# Fitting an Antibody to a Basic, Greasy Strand Surface on Ribonuclease P Protein Component 2

The target, ribonuclease P protein component 2 from Candidatus Micrarchaeota, sets an awkward chemical problem. The site is largely a face of strands on which positively charged side chains surround a greasy patch, with a few polar and acidic groups at one edge. A binder has to answer the charge and cover the grease at once. Structures and outcomes alike were computed, so every change in binding described here is a prediction and not a laboratory measurement.

Target sequence: MIPTMREKRRYIHFKLECNRRLSETEAKDELYNAILSFLGELGFSKANPRLVEFNDNSGILMCCNPEVQRVKAALALVDKIKGENGCIRVLKVSGMIGKLQ

Starting antibody, heavy then light variable domain: VH: QVKLVQSGAEVKKPGASVKVSCKASGYTFTDYNIAWVRQAPGQGLEWIGEIDPEDGETNYAQKFQGRATMTADTSTSTVYMELSSLRSEDTAVYYCARAIPVGSIMSVWGQGTTVTVSS VL: DIQMTQSPSSLSASVGDRVTITCQASQDIDNALNWYQQKPGKAPKLLIYYAEERGSGVPSRFSGSGSGTDYTFTISSLQPEDIATYYCQQGYDSPSTFGGGTKVEIK

The predicted pose of the binder on its target:
Amino acid sequence: MIPTMREKRRYIHFKLECNRRLSETEAKDELYNAILSFLGELGFSKANPRLVEFNDNSGILMCCNPEVQRVKAALALVDKIKGENGCIRVLKVSGMIGKLQ
Amino acid sequence: QVKLVQSGAEVKKPGASVKVSCKASGYTFTDYNIAWVRQAPGQGLEWIGEIDPEDGETNYAQKFQGRATMTADTSTSTVYMELSSLRSEDTAVYYCARAIPVGSIMSVWGQGTTVTVSS
Amino acid sequence: DIQMTQSPSSLSASVGDRVTITCQASQDIDNALNWYQQKPGKAPKLLIYYAEERGSGVPSRFSGSGSGTDYTFTISSLQPEDIATYYCQQGYDSPSTFGGGTKVEIK
């Protein structure tokens, strides 16, 4: 049986700029809700976002490559974090470690 | 609780093979790579390779190409690393680590498996 | 392969001192540089990733900086529990490679 080809992944390095330090769970909720609100349920499923590292309001968010620009847009629209003024700054978007170039 | 648990110590003769296991728990197994790093007595850290458990894709340092074989079993959340044609200089502690593929960021490490190759 | 030259190979400092360790890559690694702490008989522990980001649970006295080929790891105020060997590691290109390590001791 031939498995379904998986989409390539992108990794978004980000910072939460706000006045409070969030837990990983709180950050996941804020990120996922922002993406869901902008992309809708179908777009969220296509992007398949996953928080893979988080500490001290900085982290790495993984998503499917074709959706990376829409995910970045969703994050850029955030102006409240936990109900207070804040934003999400995208620092770098990267692919996987270069091992077949 | 994210955790990597490795199989126990091994003593092997030159020319044999060794297979070390690394069982992951506490996270979505297919979201991360598993890297293997070894450390000879009194020496530094040496990257052997990484496996993506989602599709089984592997990447080995050239030094180990042809001798190291990594496999993943998603049903048990376990990665295996087999090193063949062992030599005395393969004596080391072998670590598995959960790695974020971008940057090979090894955020969680197993406890290590001592492999001793003696004539 | 990308060579990682780590300096110094060892150092001694007093509690409270600022400790600085450097790592130079043989080519630009675009901040794909991680730092690990290893205590005797233990597995390494991630301290810094992506040149400057602290790992989960890592005290704020540990920091990283740098870009291109030149990277620096700093312990702002050395504590007794910081006795360890520290390694840099590039994750820019396969094979990933480590620096030679820096053994840190208390005077």

HC marks the heavy chain and LC the light chain, each numbered sequentially from its first residue. Residues without a chain label belong to the target. Each trial was compared with the parent sequence, meaning the best design so far.

## The Light-Chain Edge: N55 and D56

Trial 1 combined two mutations, HC S107R in CDR-H3 and LC R54Q in CDR-L2, and the pair was predicted to bind far more weakly. In the parent sequence, HC S107 only grazed E53, while LC R54 formed a salt bridge with D56 and a hydrogen bond from its backbone to N55. The model gave no reliable placement for either new side chain. Glutamine has no charge to offer D56, which may have contributed, but the two effects cannot be separated. The parent sequence was kept.

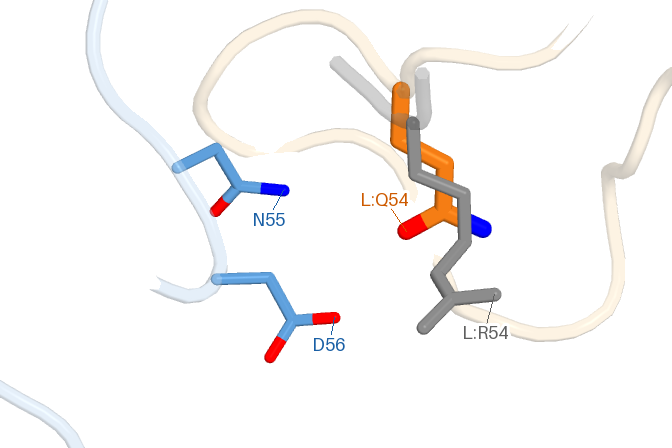
LC R54Q beside target residues N55 and D56, with the old side chain in gray, the new one in orange and the target in blue. Only one of the repeated predictions is pictured each time, with dashes for its possible hydrogen bonds; a bond that most other predictions lack is treated as absent in the text.

Trial 2 tested LC G55Q, the next position in CDR-L2, and it too was predicted to bind far more weakly. The glycine's backbone had hydrogen-bonded to N55. Glutamine's new contacts could not be placed with confidence. Glycine has no side chain, so the likeliest problem is the added bulk. The parent sequence stayed unchanged.

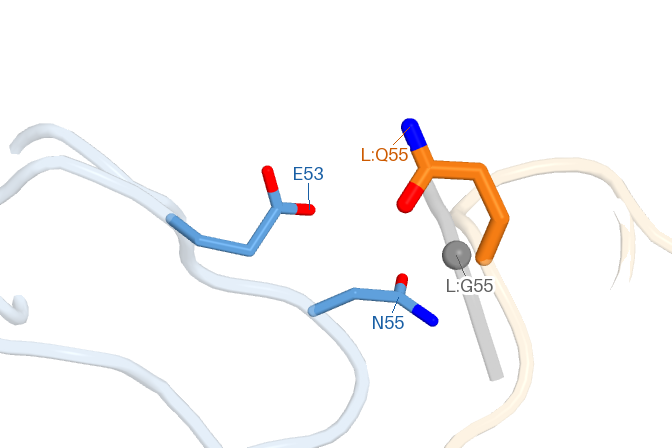
LC G55Q near target residues E53 and N55.

## The Greasy Centre: Y11, V52 and I60

Trial 3 placed a charge in the middle of CDR-H3 with HC I100R, which was predicted to bind far more weakly. The isoleucine had nestled against Y11, V52, E53 and I60. No dependable position emerged for the arginine. A long, charged side chain probably suits this mostly greasy pocket poorly, even with the acidic E53 nearby. The mutation was not carried forward.

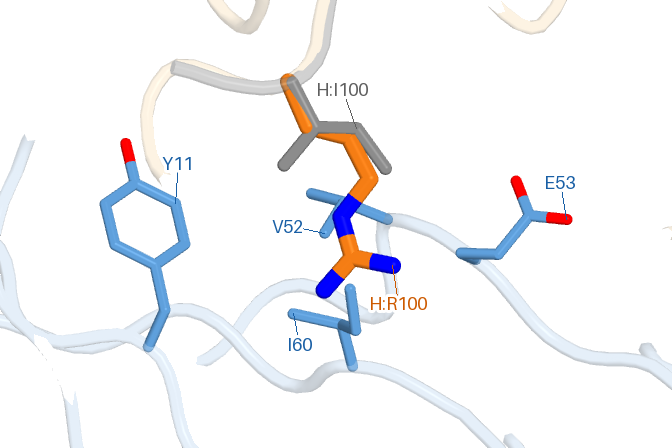
HC I100R laid onto the parent's pose, among target residues Y11, V52, E53 and I60.

Trial 4 made a much gentler swap in the same loop, HC I105L, yet it was also predicted to bind far more weakly. HC I105 had made only slight contact with I60, and the leucine's placement was uncertain. Both side chains are greasy and equal in size, so the contacts do not explain the large drop. The parent sequence stood.

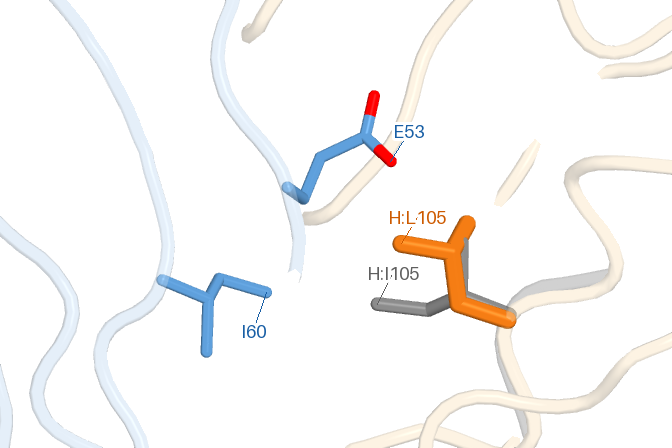
HC I105L laid onto the parent's pose, near target residues E53 and I60.

Trial 5 returned to the central position with HC I100M, and the variant was predicted to bind far more weakly. The lost contacts were again those of isoleucine with Y11, V52, E53 and I60, and methionine received no trustworthy pose. Because methionine is also greasy, charge cannot be the whole story at this position. Side-chain shape may matter as well. Isoleucine was retained.

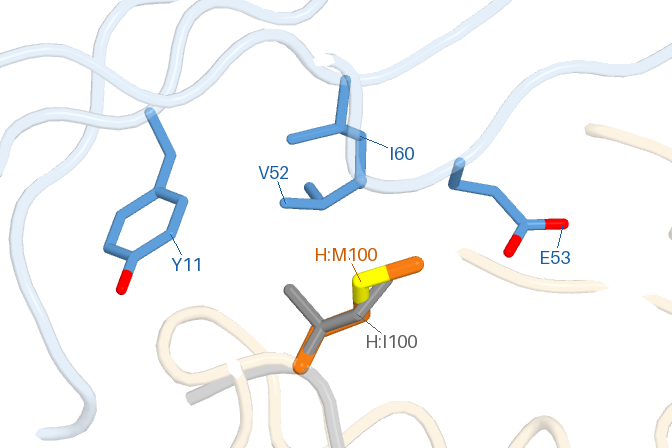
HC I100M laid onto the parent's pose, among target residues Y11, V52, E53 and I60.

## The Basic Flank: R9 and R50

Trial 6 reversed a charge in CDR-H2 with HC E54K, and the result was predicted to bind far more weakly. The glutamate had formed a salt bridge with R9. Where the lysine would settle was unclear, but a positive charge here would probably be repelled by R9. The parent sequence kept its glutamate.

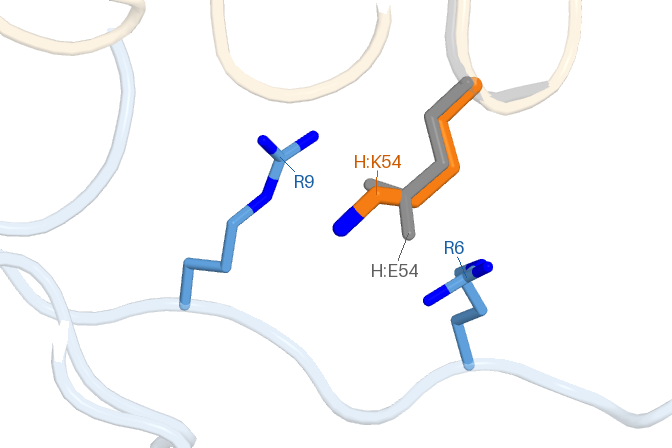
HC E54K laid onto the parent's pose, near target residues R6 and R9.

Trial 7 made a similar reversal in CDR-H1, HC D31R, which was likewise predicted to bind far more weakly. The aspartate had paired with R50 in a salt bridge and also rested against M62. The arginine could not be positioned reliably. Like charges facing each other across the interface offer a plausible reason. HC D31 remained.

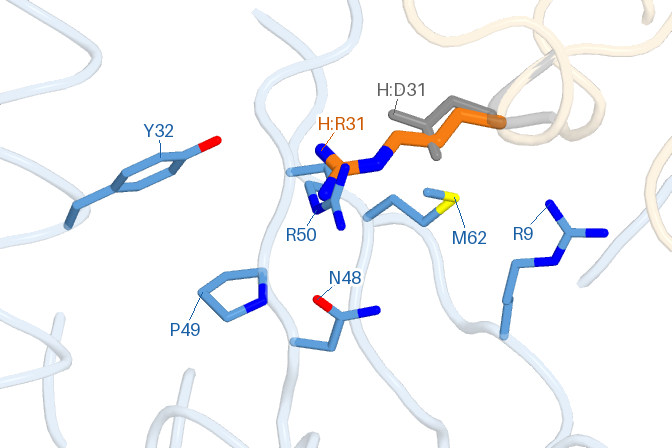
HC D31R laid onto the parent's pose, near target residues R9, R50 and M62.

## Where CDR-H3 Meets CDR-L2: Y11, H13 and K92

Trial 8 paired HC V102I in CDR-H3 with LC E53S in CDR-L2, and the double mutant was predicted to bind far more tightly. HC V102 had touched Y11, S94 and G95; the isoleucine reached Y11, I60, K92, V93 and S94. LC E53 had hydrogen-bonded to H13 and S58 and lain against H13, whereas the serine kept only the hydrogen bond to H13.

Other contacts shifted too. The backbone of HC D31 gained a hydrogen bond to Y11, HC W47 met I97, and HC E57 formed a salt bridge with K8. HC P101 lost its contact with M96 and its backbone pairing with I97. Isoleucine's larger greasy surface may have helped, but neither mutation can claim the gain alone. Both entered the new parent sequence.

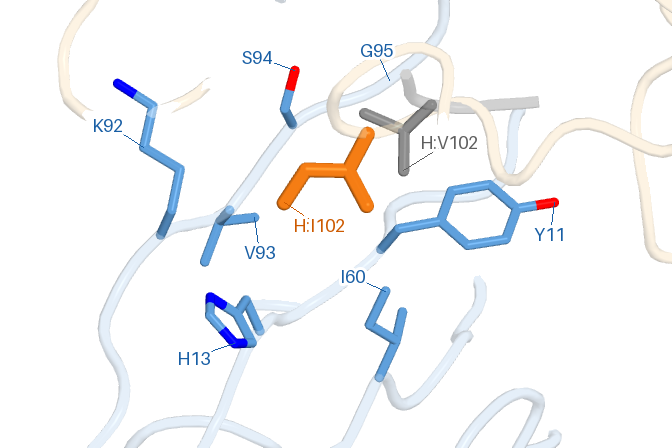
HC V102I among target residues Y11, I60, K92, V93 and S94.

## CDR-H1 over V52 and M96

Trial 9 changed HC Y32I, and the variant was predicted to bind more tightly. The tyrosine side chain had hydrogen-bonded to the backbone of V52 and also covered that residue. Isoleucine gave up the hydrogen bond but kept the greasy contact, a sensible match for valine.

Elsewhere, HC I100 regained contact with V52, LC Y49 met H13, and the backbone of LC S56 hydrogen-bonded to E53. HC W47 and HC S104 both lost contact with I97. HC Y32I joined the parent sequence.

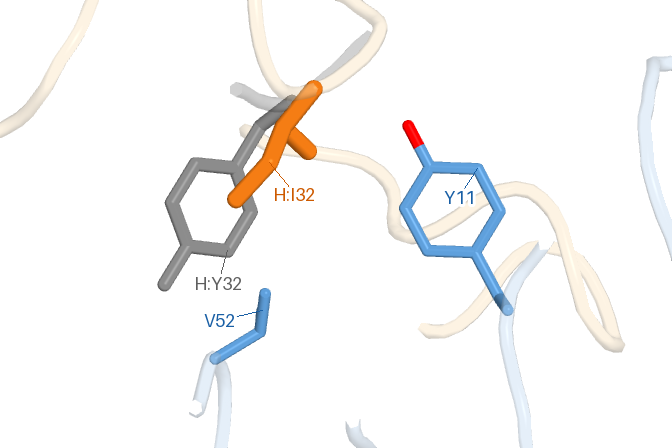
HC Y32I beside target residues Y11 and V52.

Trial 10 tried a large aromatic ring one position along, HC N33F, and predicted binding was essentially unchanged. The asparagine had made only slight contact with M96, and the phenylalanine merely grazed R9. With so little contact before or after, a flat result is unsurprising. The parent sequence was kept.

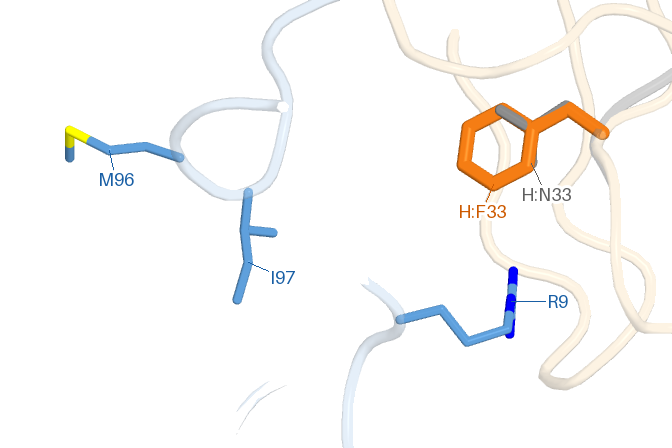
HC N33F near target residues R9, M96 and I97.

Trial 11 put leucine at the same place, HC N33L, and again the predicted binding held level. This time the new side chain did settle against M96, a greasy partner. The backbone hydrogen bond from LC S56 to E53 disappeared, which may have offset that contact. Asparagine stayed in the parent sequence.

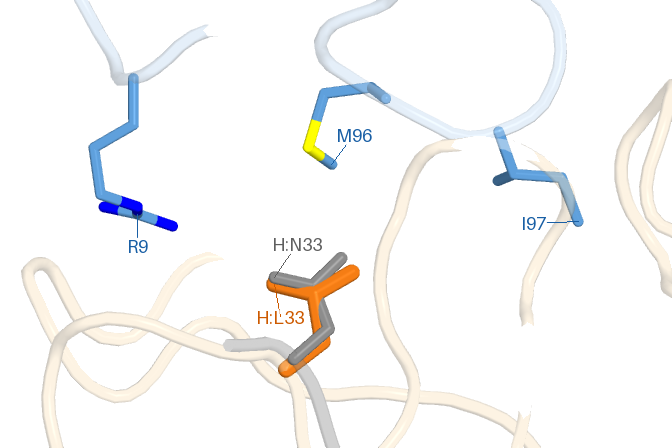
HC N33L near target residues R9, M96 and I97.

## Returning to the Edge and the Centre

Trial 12 revisited the light-chain edge with LC R54K, which was predicted to bind about as well as its parent. Arginine's salt bridge with D56 and backbone hydrogen bond to N55 gave way to light contact with both residues. Lysine keeps the positive charge, which may be why the change was tolerated. The parent sequence retained arginine.

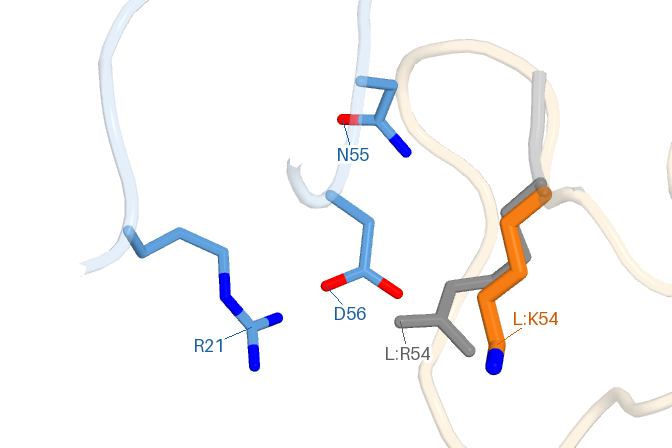
LC R54K near target residues N55 and D56.

Trial 13 joined HC I102S to LC S53V, and the combination was predicted to bind far more weakly. HC I102 had covered Y11, I60, K92, V93 and S94. Serine kept only Y11 from that set, although its side chain and backbone both gained hydrogen bonds to H13.

LC S53 had hydrogen-bonded to H13; the valine leaned on S58 instead. LC Y50 also lost its contact with H13, and LC S56 its backbone hydrogen bond to E53. Serine's small, polar side chain probably covers the greasy patch less well, but the two mutations cannot be judged separately. Neither was kept.

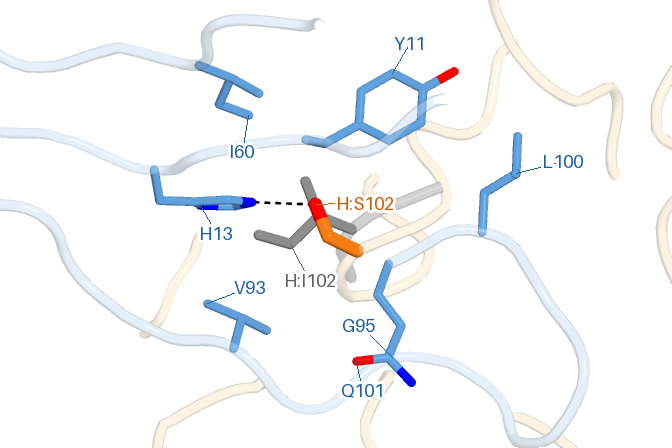
HC I102S near target residues Y11, H13, I60 and V93.

Trial 14 replaced an aromatic ring in CDR-L2 with an acid, LC Y50D, and was predicted to bind far more weakly. The tyrosine had lain against H13 and K92. Aspartate formed a hydrogen bond to H13 and a salt bridge with K92, but LC D30 lost its own salt bridge with K92. HC I102 also lost I60, and LC Y49 lost H13. The new charge pairing apparently did not make up for the missing aromatic surface. Tyrosine remained in the parent sequence.

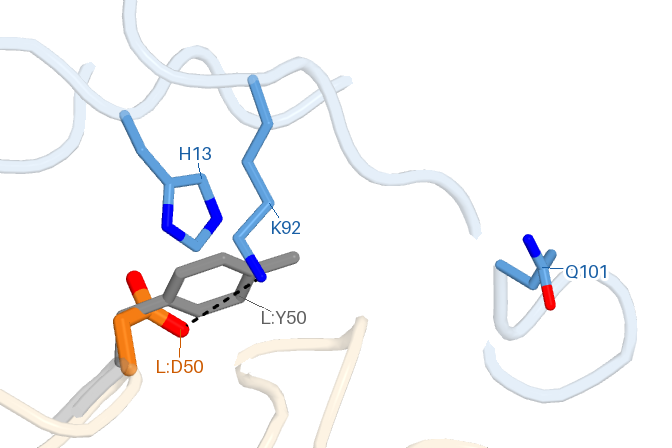
LC Y50D near target residues H13 and K92.

Trial 15 tested HC P101I in CDR-H3, predicted to bind far more weakly. Both the proline and the isoleucine rested against Y11, and LC Y92 even gained a backbone-to-backbone hydrogen bond with L100. The listed contacts therefore do not account for the loss. The proline was retained.

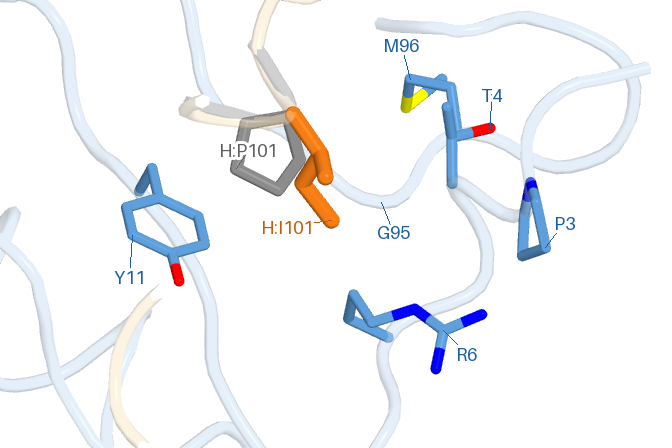
HC P101I near target residues Y11, G95 and M96.

Trial 16 altered two central positions together, HC I100T and HC I102Y, and the pair was predicted to bind far more weakly. HC I100 had touched Y11, V52 and I60, while HC I102 had covered Y11, I60, K92, V93 and S94. Neither replacement had a dependable pose. Threonine is smaller and more polar than isoleucine, which may have hurt, but the share owed to each mutation is unknown. Both isoleucines stayed.

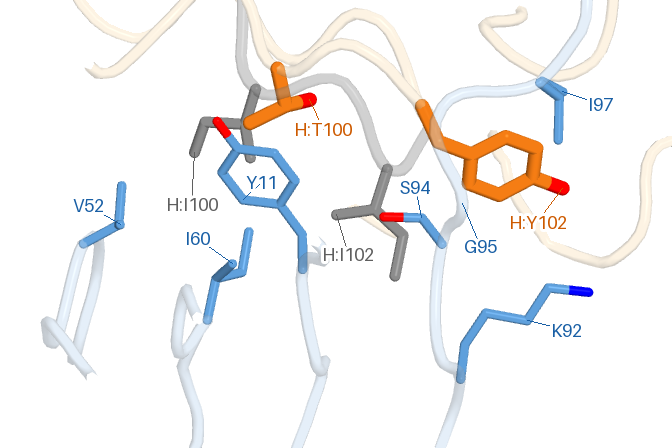
HC I100T and HC I102Y near target residues Y11, V52, I60, K92 and S94.

## CDR-H2 beside R6 and R9

Trial 17 shortened a side chain in CDR-H2 with HC E54A, and the variant was predicted to bind more tightly. In this parent sequence, unlike the starting antibody, HC E54 no longer held a steady contact with the target. The alanine made only slight contact with R6 and R9. Little was therefore lost by removing the acid, though the contacts do not fully explain the gain. The mutation was adopted.

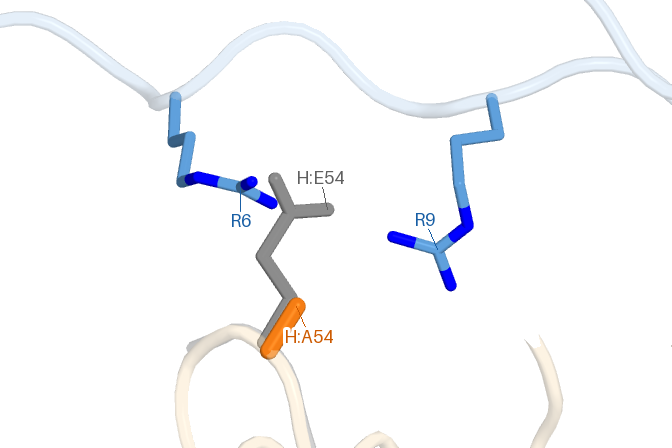
HC E54A near target residues R6 and R9.

## The Assembled Interface

The best design carried HC Y32I, HC E54A, HC V102I and LC E53S, and was predicted to bind far more tightly than the starting antibody.

Best design, heavy then light variable domain: VH: QVKLVQSGAEVKKPGASVKVSCKASGYTFTDINIAWVRQAPGQGLEWIGEIDPADGETNYAQKFQGRATMTADTSTSTVYMELSSLRSEDTAVYYCARAIPIGSIMSVWGQGTTVTVSS VL: DIQMTQSPSSLSASVGDRVTITCQASQDIDNALNWYQQKPGKAPKLLIYYAESRGSGVPSRFSGSGSGTDYTFTISSLQPEDIATYYCQQGYDSPSTFGGGTKVEIK

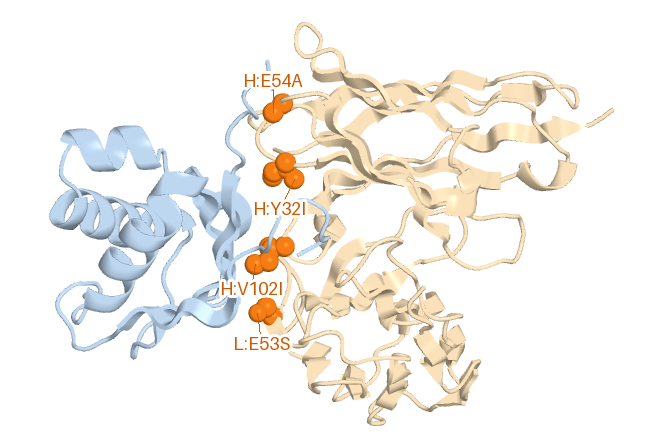
The whole complex, with the target in pale blue, the antibody in pale orange, and the side chains that differ from the start as orange spheres.

## What This Target Wants from a Binder

The predictions favored a greasy centre built from CDR-H3. HC 100 called for isoleucine: arginine and methionine each failed to match it in the model. HC 102 also appeared to suit isoleucine, but every change there came with another mutation, so that lesson is tentative. Proline at HC 101 and isoleucine at HC 105 were favored too, for reasons the contacts leave open. At HC 32, a greasy side chain over V52 outdid tyrosine in the predictions.

Around that centre, the basic flank favored acids. HC D31 paired with R50, and replacing it with arginine was predicted to be costly. HC D52, HC D55 and HC E57 formed salt bridges with K8, and HC D52 also with R9, though none of them was varied. An acid was not needed everywhere: HC 54 favored alanine once its glutamate had lost its steady contact, while lysine there fared badly in an earlier parent.

On the light chain, the predictions favored tyrosine at LC 50, against H13 and K92, and glycine at LC 55. LC 54 accepted either arginine or lysine near D56; neutral glutamine was tried only alongside another mutation. Serine at LC 53 remains a provisional choice for the same reason. HC 33 tolerated asparagine, phenylalanine or leucine with little predicted effect. The main things to avoid were positive charge facing R9 or R50, charge in the greasy centre, and loss of the aromatic ring at LC 50.